# Mutating a minibinder against a bacterial peptidyl-prolyl cis-trans isomerase

The target was a bacterial peptidyl-prolyl cis-trans isomerase.

Target sequence: MKILYRHLAPLFFASFSLAAQAEGGSTQTKVKLTTNHGDIVIALNADKAPETVKNFIQYVESGFYDGTIFHRVIENFMIQGGGFDESFKQKKTEAPIQNEADNGLSNKKGTVAMARTGDPHSATAQFFINTKDNDFLNYRGKTMQDWGYAVFGEVIEGMDVVDAIRKVKTTMRGGHQDVPADAVVIEKAIVFE

Starting binder sequence: MNREDFKLKPSLLVGDYDEEFYKRAIKIMDELLAEVDEDDATDADYERLWRRFVKRIYELAHQ

A model of the two together, with the target as the first chain:
Amino acid sequence: MKILYRHLAPLFFASFSLAAQAEGGSTQTKVKLTTNHGDIVIALNADKAPETVKNFIQYVESGFYDGTIFHRVIENFMIQGGGFDESFKQKKTEAPIQNEADNGLSNKKGTVAMARTGDPHSATAQFFINTKDNDFLNYRGKTMQDWGYAVFGEVIEGMDVVDAIRKVKTTMRGGHQDVPADAVVIEKAIVFE
Amino acid sequence: MNREDFKLKPSLLVGDYDEEFYKRAIKIMDELLAEVDEDDATDADYERLWRRFVKRIYELAHQ
């Protein structure tokens, strides 16, 4: 008695390699800020802050940050920029984005977060780099008081440049405090992978 | 939050505002800080000041 059967390897299991390849574990989108103090490279967390990262990339790619300054520098807190040109004129922005601070990322030293108004959902272009652990900025709840500040990236190269910037001499200008006496300029911002 | 954190956190709420709004926000912060004795104030006192600051900034922004 002959038993004849043909085993065809299920074609469907060959597609496992596609599902097993984690694009999220490969190349992360980055931004390089070329400043007059050196280069800062920021790795973006599109998985945790998708709308914030999309917004930031749009400003970078349009050349919005080119020629903007870090206009607010507090040595043991953060450095803030991306809103003012070298003439200390505030640049016109696009529509605000929803606050993604409830993404589980913390405002630790070297992380990058969005500045905003008292409205939690008012961030546009201005961002800051934390120069210490600022846990009091973290999300605590969905109220005006507790939303916190949305982390969307971290410095992966040029933390020594950030450390140099945080120590610059500051002064008052146009009613703003903590303004670098000599402008700290973002000469160019580019997206890369 | 402690006194140092309270002095720093309000400043981030005024990021995109114009110069006049920023000056008014600093005045509000100074008024609130004057209500507490630095030597006796607790973290809970600064948390209460923070909640009041946010409310006053919202009112200022929506006038």

All structures and outcomes here were computed predictions, not laboratory measurements.

## Trial 1

Mutating binder Asp5 to Val and Leu8 to Tyr gave much weaker predicted binding than the starting design, which remained the reference. Both original residues, in helix 1, had rested on target Phe136, and Leu8 also touched target Ile74 and Phe77. The mutant could not be placed reliably, so its contacts offered no explanation.

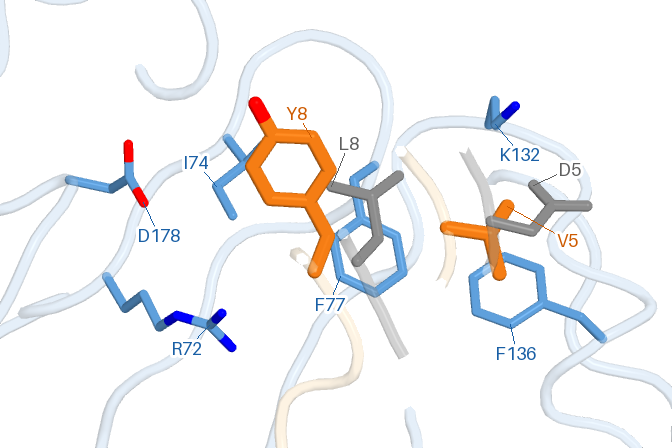
Leu8 to Tyr and Asp5 to Val (old side chains gray, new orange) near target Ile74, Phe77 and Phe136 (blue). Throughout, dashed lines are the polar contacts of just the one model drawn; the text follows the consensus of the predictions, so the two can differ.

## Trial 2

With Asp5 to Glu and Asp16 to Tyr, the binder was predicted to bind more tightly and became the reference. Position 5 still touched target Phe136. In the binder's loop, Tyr16 kept a hydrogen bond to target Thr124 and added packing against Ala115, Arg116 and Thr117. The ring's broader surface may have helped, though neither mutation was tested alone.

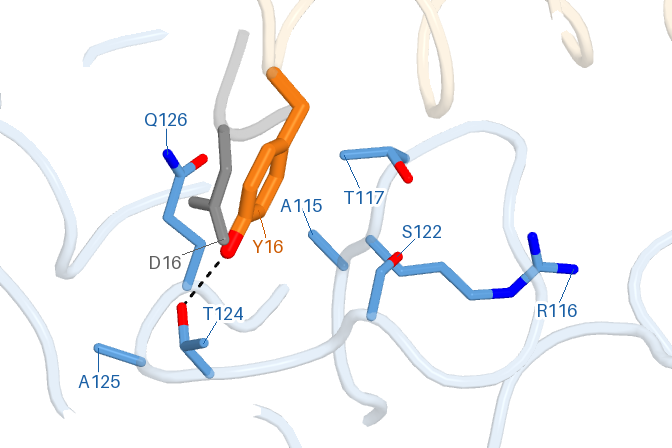
Asp16 to Tyr beside target Ala115, Arg116, Thr117 and Thr124.

## Trial 3

Leu8 to Tyr and Leu12 to Glu sharply weakened predicted binding and were dropped. Leu12 had sat among target Phe77, Met78, Phe128, Leu137 and Tyr149, whereas Glu12 only grazed the target's Arg72 and Gln80. Tyr8 lost contact with target Phe136. Burying a charge is costly, so glutamate probably suited this hydrophobic pocket poorly.

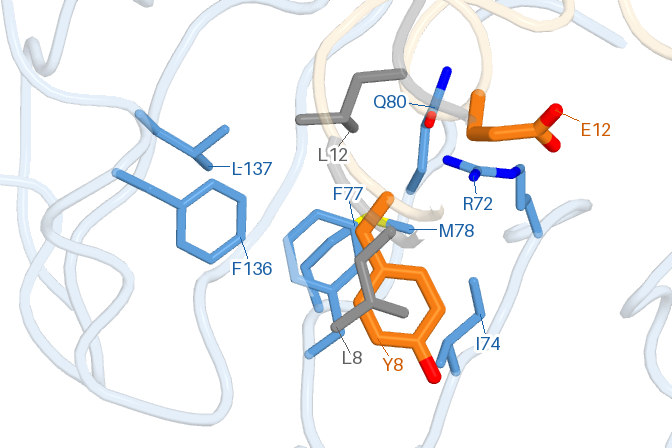
Leu12 to Glu and Leu8 to Tyr near target Phe77, Met78, Phe136 and Leu137.

## Trial 4

A binder carrying Ser11 to Lys and Glu19 to Ile was predicted to bind more tightly, making it the new reference. Serine had hardly reached the target, but Lys11 lay against target Ile74 and formed a salt bridge with Asp178. In helix 2, Ile19 kept contact with target Gly174 and Gly175 and added His176. Either the charge pair or the extra packing could have contributed.

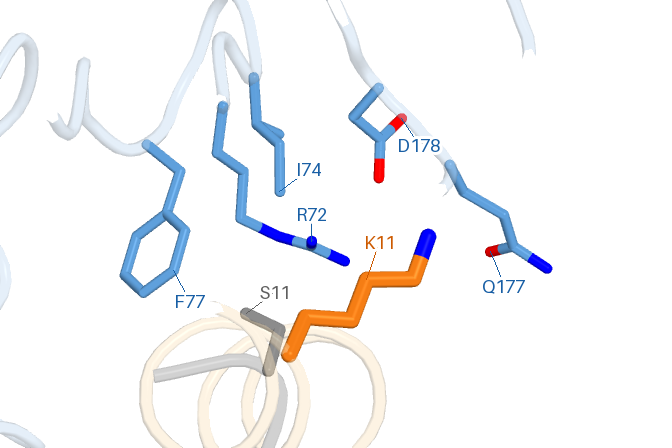
Ser11 to Lys near target Ile74 and Asp178.

## Trial 5

Predicted binding was weaker after Glu5 to Phe and Arg51 to Lys, so the reference stood. Phe5 touched target Phe136, as glutamate had. In helix 3, Lys51 still met target Gln145 but lost the backbone hydrogen bond to it and the salt bridge to target Asp146. Positive charge alone apparently could not replace arginine's longer, forked side chain.

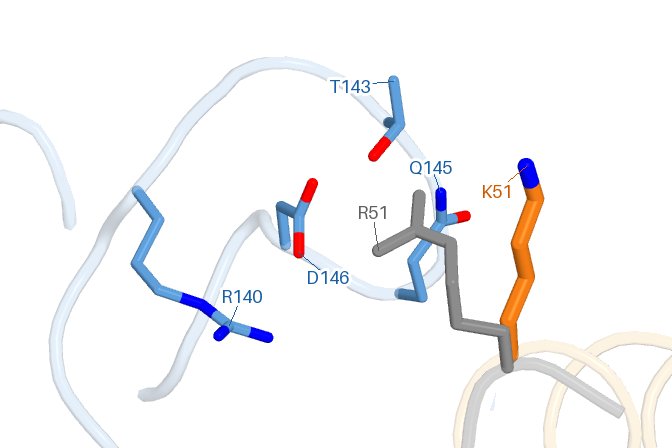
Arg51 to Lys near target Arg140, Gln145 and Asp146.

## Trial 6

Together, Pro10 to Thr, Tyr17 to Glu and Gln63 to Glu made predicted binding far tighter, and all three entered the reference. Tyr17 had contacted target Thr117 and Gly118; Glu17 instead lay against target Phe84 and Gln90 and hydrogen-bonded to Gln126. Binder Tyr16 now touched target His71, and both Tyr16 and the Val14 backbone gained hydrogen bonds to target Arg72.

This rearrangement of the binder's loop plausibly outweighed losses such as the Lys11 contact with target Ile74. Positions 10 and 63 had no lasting target contacts, although removing a helical proline could have helped indirectly.

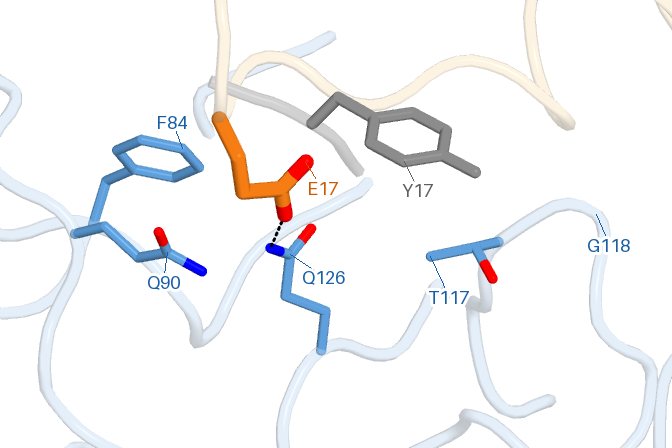
Tyr17 to Glu among target Phe84, Gln90, Thr117 and Gln126.

## Trial 7

The combination of Tyr16 to Asp, Trp50 to Tyr and Tyr58 to Phe was predicted to bind much more weakly and was discarded. Tyr16 had nestled among target His71, Arg72, Phe84, Phe88 and His176. Of that packing, the smaller Asp16 kept only Phe84, and its hydrogen bonds to target His71 and Gln126 seemingly did not compensate. Tyr50 also lost tryptophan's hydrogen bond to the target Gln145 backbone, while Phe58 stayed on target Met144.

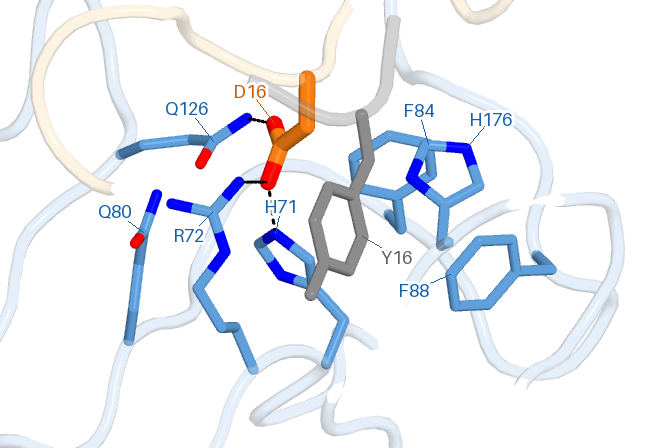
Tyr16 to Asp among target His71, Arg72, Phe84 and Phe88.

## Trial 8

With Lys11 to Gln and Ile19 to Glu, the binder was predicted to bind more weakly than the reference, which was kept. Neutral Gln11 retained a backbone hydrogen bond to target Arg72 but lost the Asp178 salt bridge, and Glu19 no longer reached target His176. Both contacts had appeared in trial 4, suggesting that at least one mattered.

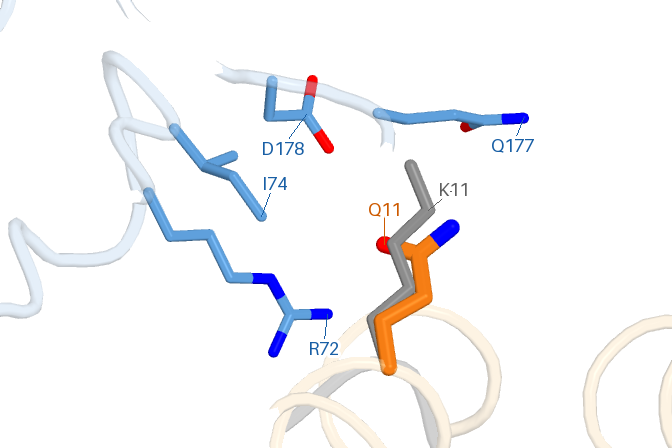
Lys11 to Gln near target Arg72 and Asp178.

## Trial 9

Ile19 to Met, Tyr22 to Arg and Arg51 to Leu caused a large fall in predicted binding and were not retained. Met19 only brushed target Gly174 and Gly175. Arg22 stayed against target His176, but its hydrogen bond went to the Gly175 backbone instead of Gln177. Uncharged Leu51 could not pair with target Asp146. The binder's loop also lost hydrogen bonds to target Arg72, leaving several possible causes.

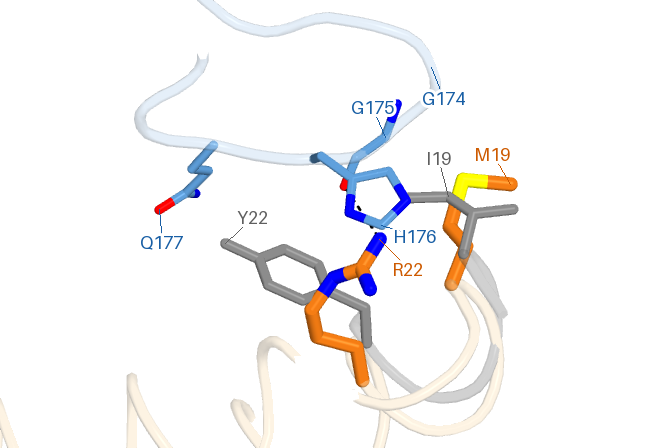
Tyr22 to Arg and Ile19 to Met beside target Gly175, His176 and Gln177.

## Trial 10

After Tyr16 to Arg and Tyr58 to Phe, predicted binding was weaker and the reference was unchanged. Arg16 lay against target Thr117, away from the tyrosine's site, and binder Tyr22 lost its hold on target His176 and Gln177. Since Phe58 still touched target Met144, position 16 seemed the likelier cause.

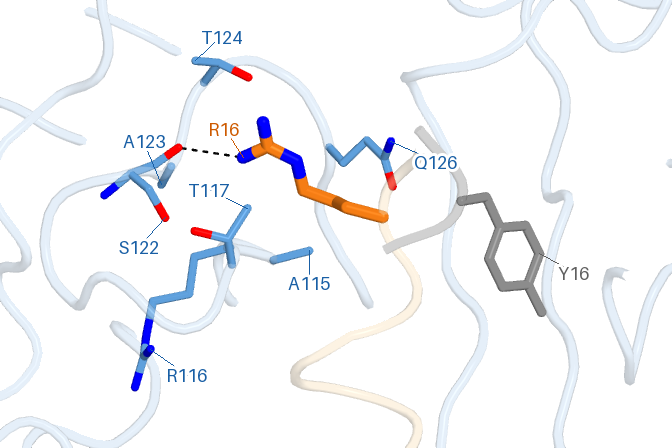
Tyr16 to Arg near target Arg116 and Thr117, with the old binder overlaid on the new pose.

## Trial 11

Pairing Tyr16 to Leu with Glu17 to Gln produced a binder predicted to bind more weakly, which was set aside. Leu16 moved to target Ala115, Arg116 and Gln126, while Gln17 traded target Phe84, Gln90 and Gln126 for Thr117. These resembled the loop's contacts before trial 6, suggesting that the later arrangement needed the aromatic ring, the carboxylate or both.

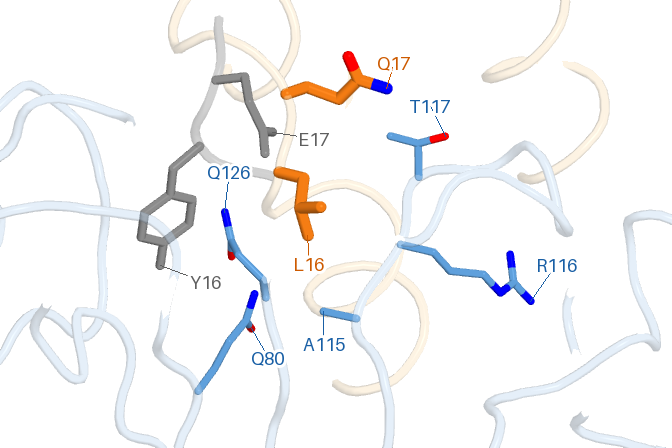
Tyr16 to Leu and Glu17 to Gln near target Ala115, Thr117 and Gln126, with the old binder overlaid on the new pose.

## Trial 12

Leu8 to Ile and Lys9 to Tyr gave far weaker predicted binding, leaving the reference in place. Ile8 kept target Phe77 but lost Phe136, as did binder Glu5. Tyr9 touched target Phe77, Phe136 and Leu137 without lysine's hydrogen bond to the Phe136 backbone. Shape and hydrogen bonding apparently mattered here as well as hydrophobicity.

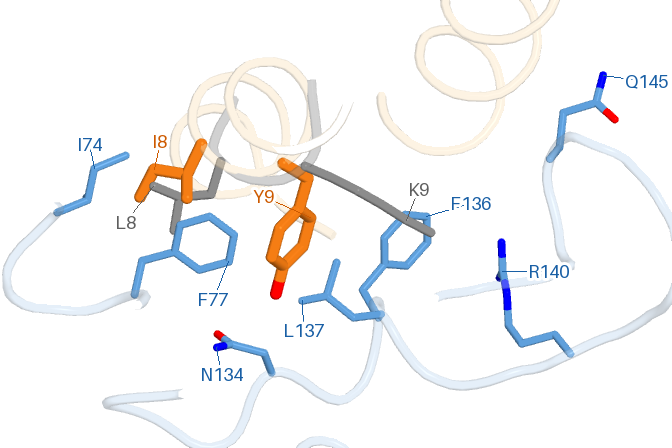
Lys9 to Tyr and Leu8 to Ile near target Phe77, Phe136 and Leu137.

## Trial 13

The binder with Leu8 to Asp, Tyr16 to Leu and Glu47 to Asp was predicted to bind much more weakly and was not kept. Asp8 put a charge against target Phe77 and Phe136, and Leu16 made only glancing contacts. Asp47, one carbon shorter than glutamate, lost the salt bridge to target Arg140. Any of these could have been costly.

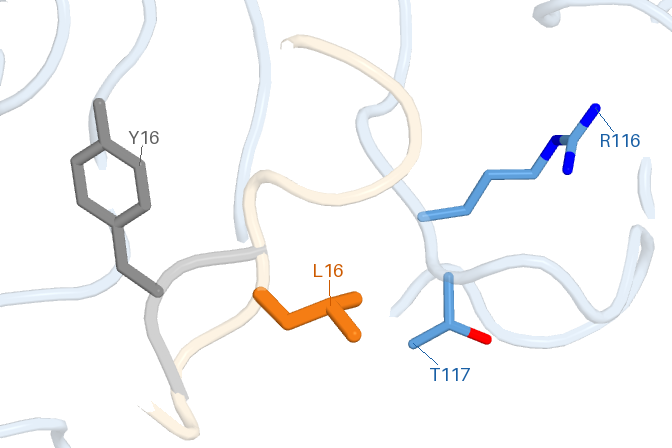
Tyr16 to Leu near target Arg116 and Thr117, with the old binder overlaid on the new pose.

## Trial 14

Predicted binding fell steeply with Ile19 to Asn and Arg51 to Leu, so neither was adopted. Asn19 exchanged packing against target Gly175 and His176 for a hydrogen bond to the Gly174 backbone. As in trial 9, Leu51 lacked the salt bridge to target Asp146 and binder Tyr16 lost contacts with target His71 and Arg72. These losses probably exceeded the value of the new bond.

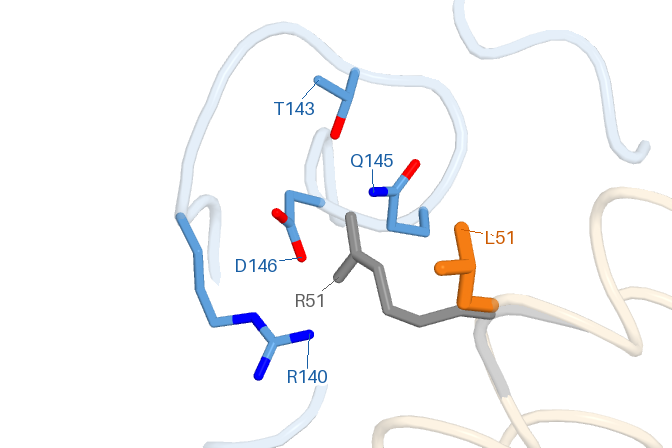
Arg51 to Leu near target Gln145 and Asp146.

## Trial 15

With Lys11 to Gly, Glu17 to Tyr and Lys23 to Arg, the binder was predicted to bind far more weakly, and the reference held. Gly11 had no side chain to reach target Asp178. Tyr17 returned to target Thr117 and Gly118, and binder Tyr16 shifted back toward target Ala115 and Arg116, consistent with Glu17 having supported the loop's newer arrangement. Position 23 made no persistent target contact.

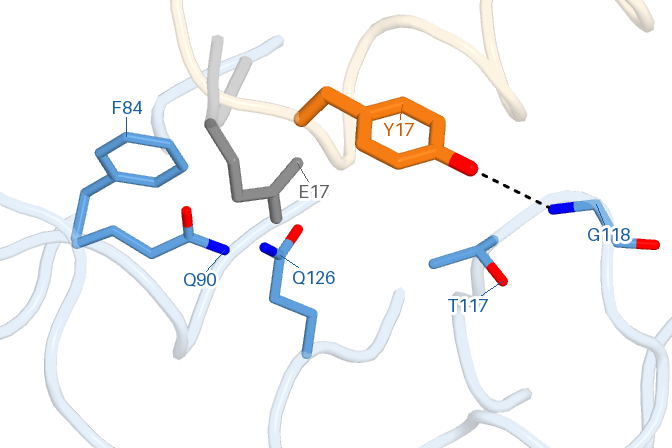
Glu17 to Tyr among target Phe84, Gln90, Thr117 and Gly118.

## What the predictions favored

The best design came from trial 6 and was predicted to bind far more tightly than the start. It carried Asp5 to Glu, Pro10 to Thr, Ser11 to Lys, Asp16 to Tyr, Tyr17 to Glu, Glu19 to Ile and Gln63 to Glu.

Final binder sequence: MNREEFKLKTKLLVGYEDIEFYKRAIKIMDELLAEVDEDDATDADYERLWRRFVKRIYELAHE

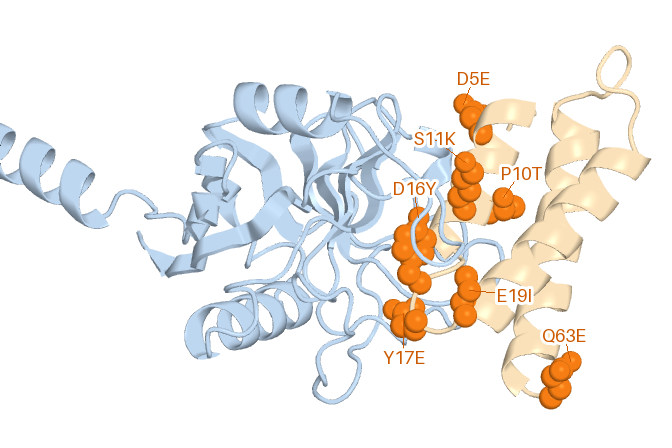
The final complex, with the target pale blue, the binder pale orange and mutated side chains as orange spheres.

Because mutations always came in groups, preferences at individual positions were inferred. In binder helix 1, the predictions favored leucines at 8 and 12 against the target's hydrophobic surface around Phe77, with Lys9 bonding to the target Phe136 backbone and Lys11 pairing with target Asp178. In the loop, they favored aromatic Tyr16 beside acidic Glu17, facing target His71, Arg72 and Phe84. Helix 2 did best with Ile19 and Tyr22 against target His176, and helix 3 with the long, charged Glu47 and Arg51 opposite target Arg140 and Asp146.

The predictions disfavored designs that put acidic residues at binder positions 8 or 12, reshaped Leu8, replaced Tyr16, Glu17 or Ile19, or shortened or neutralized the salt-bridging side chains.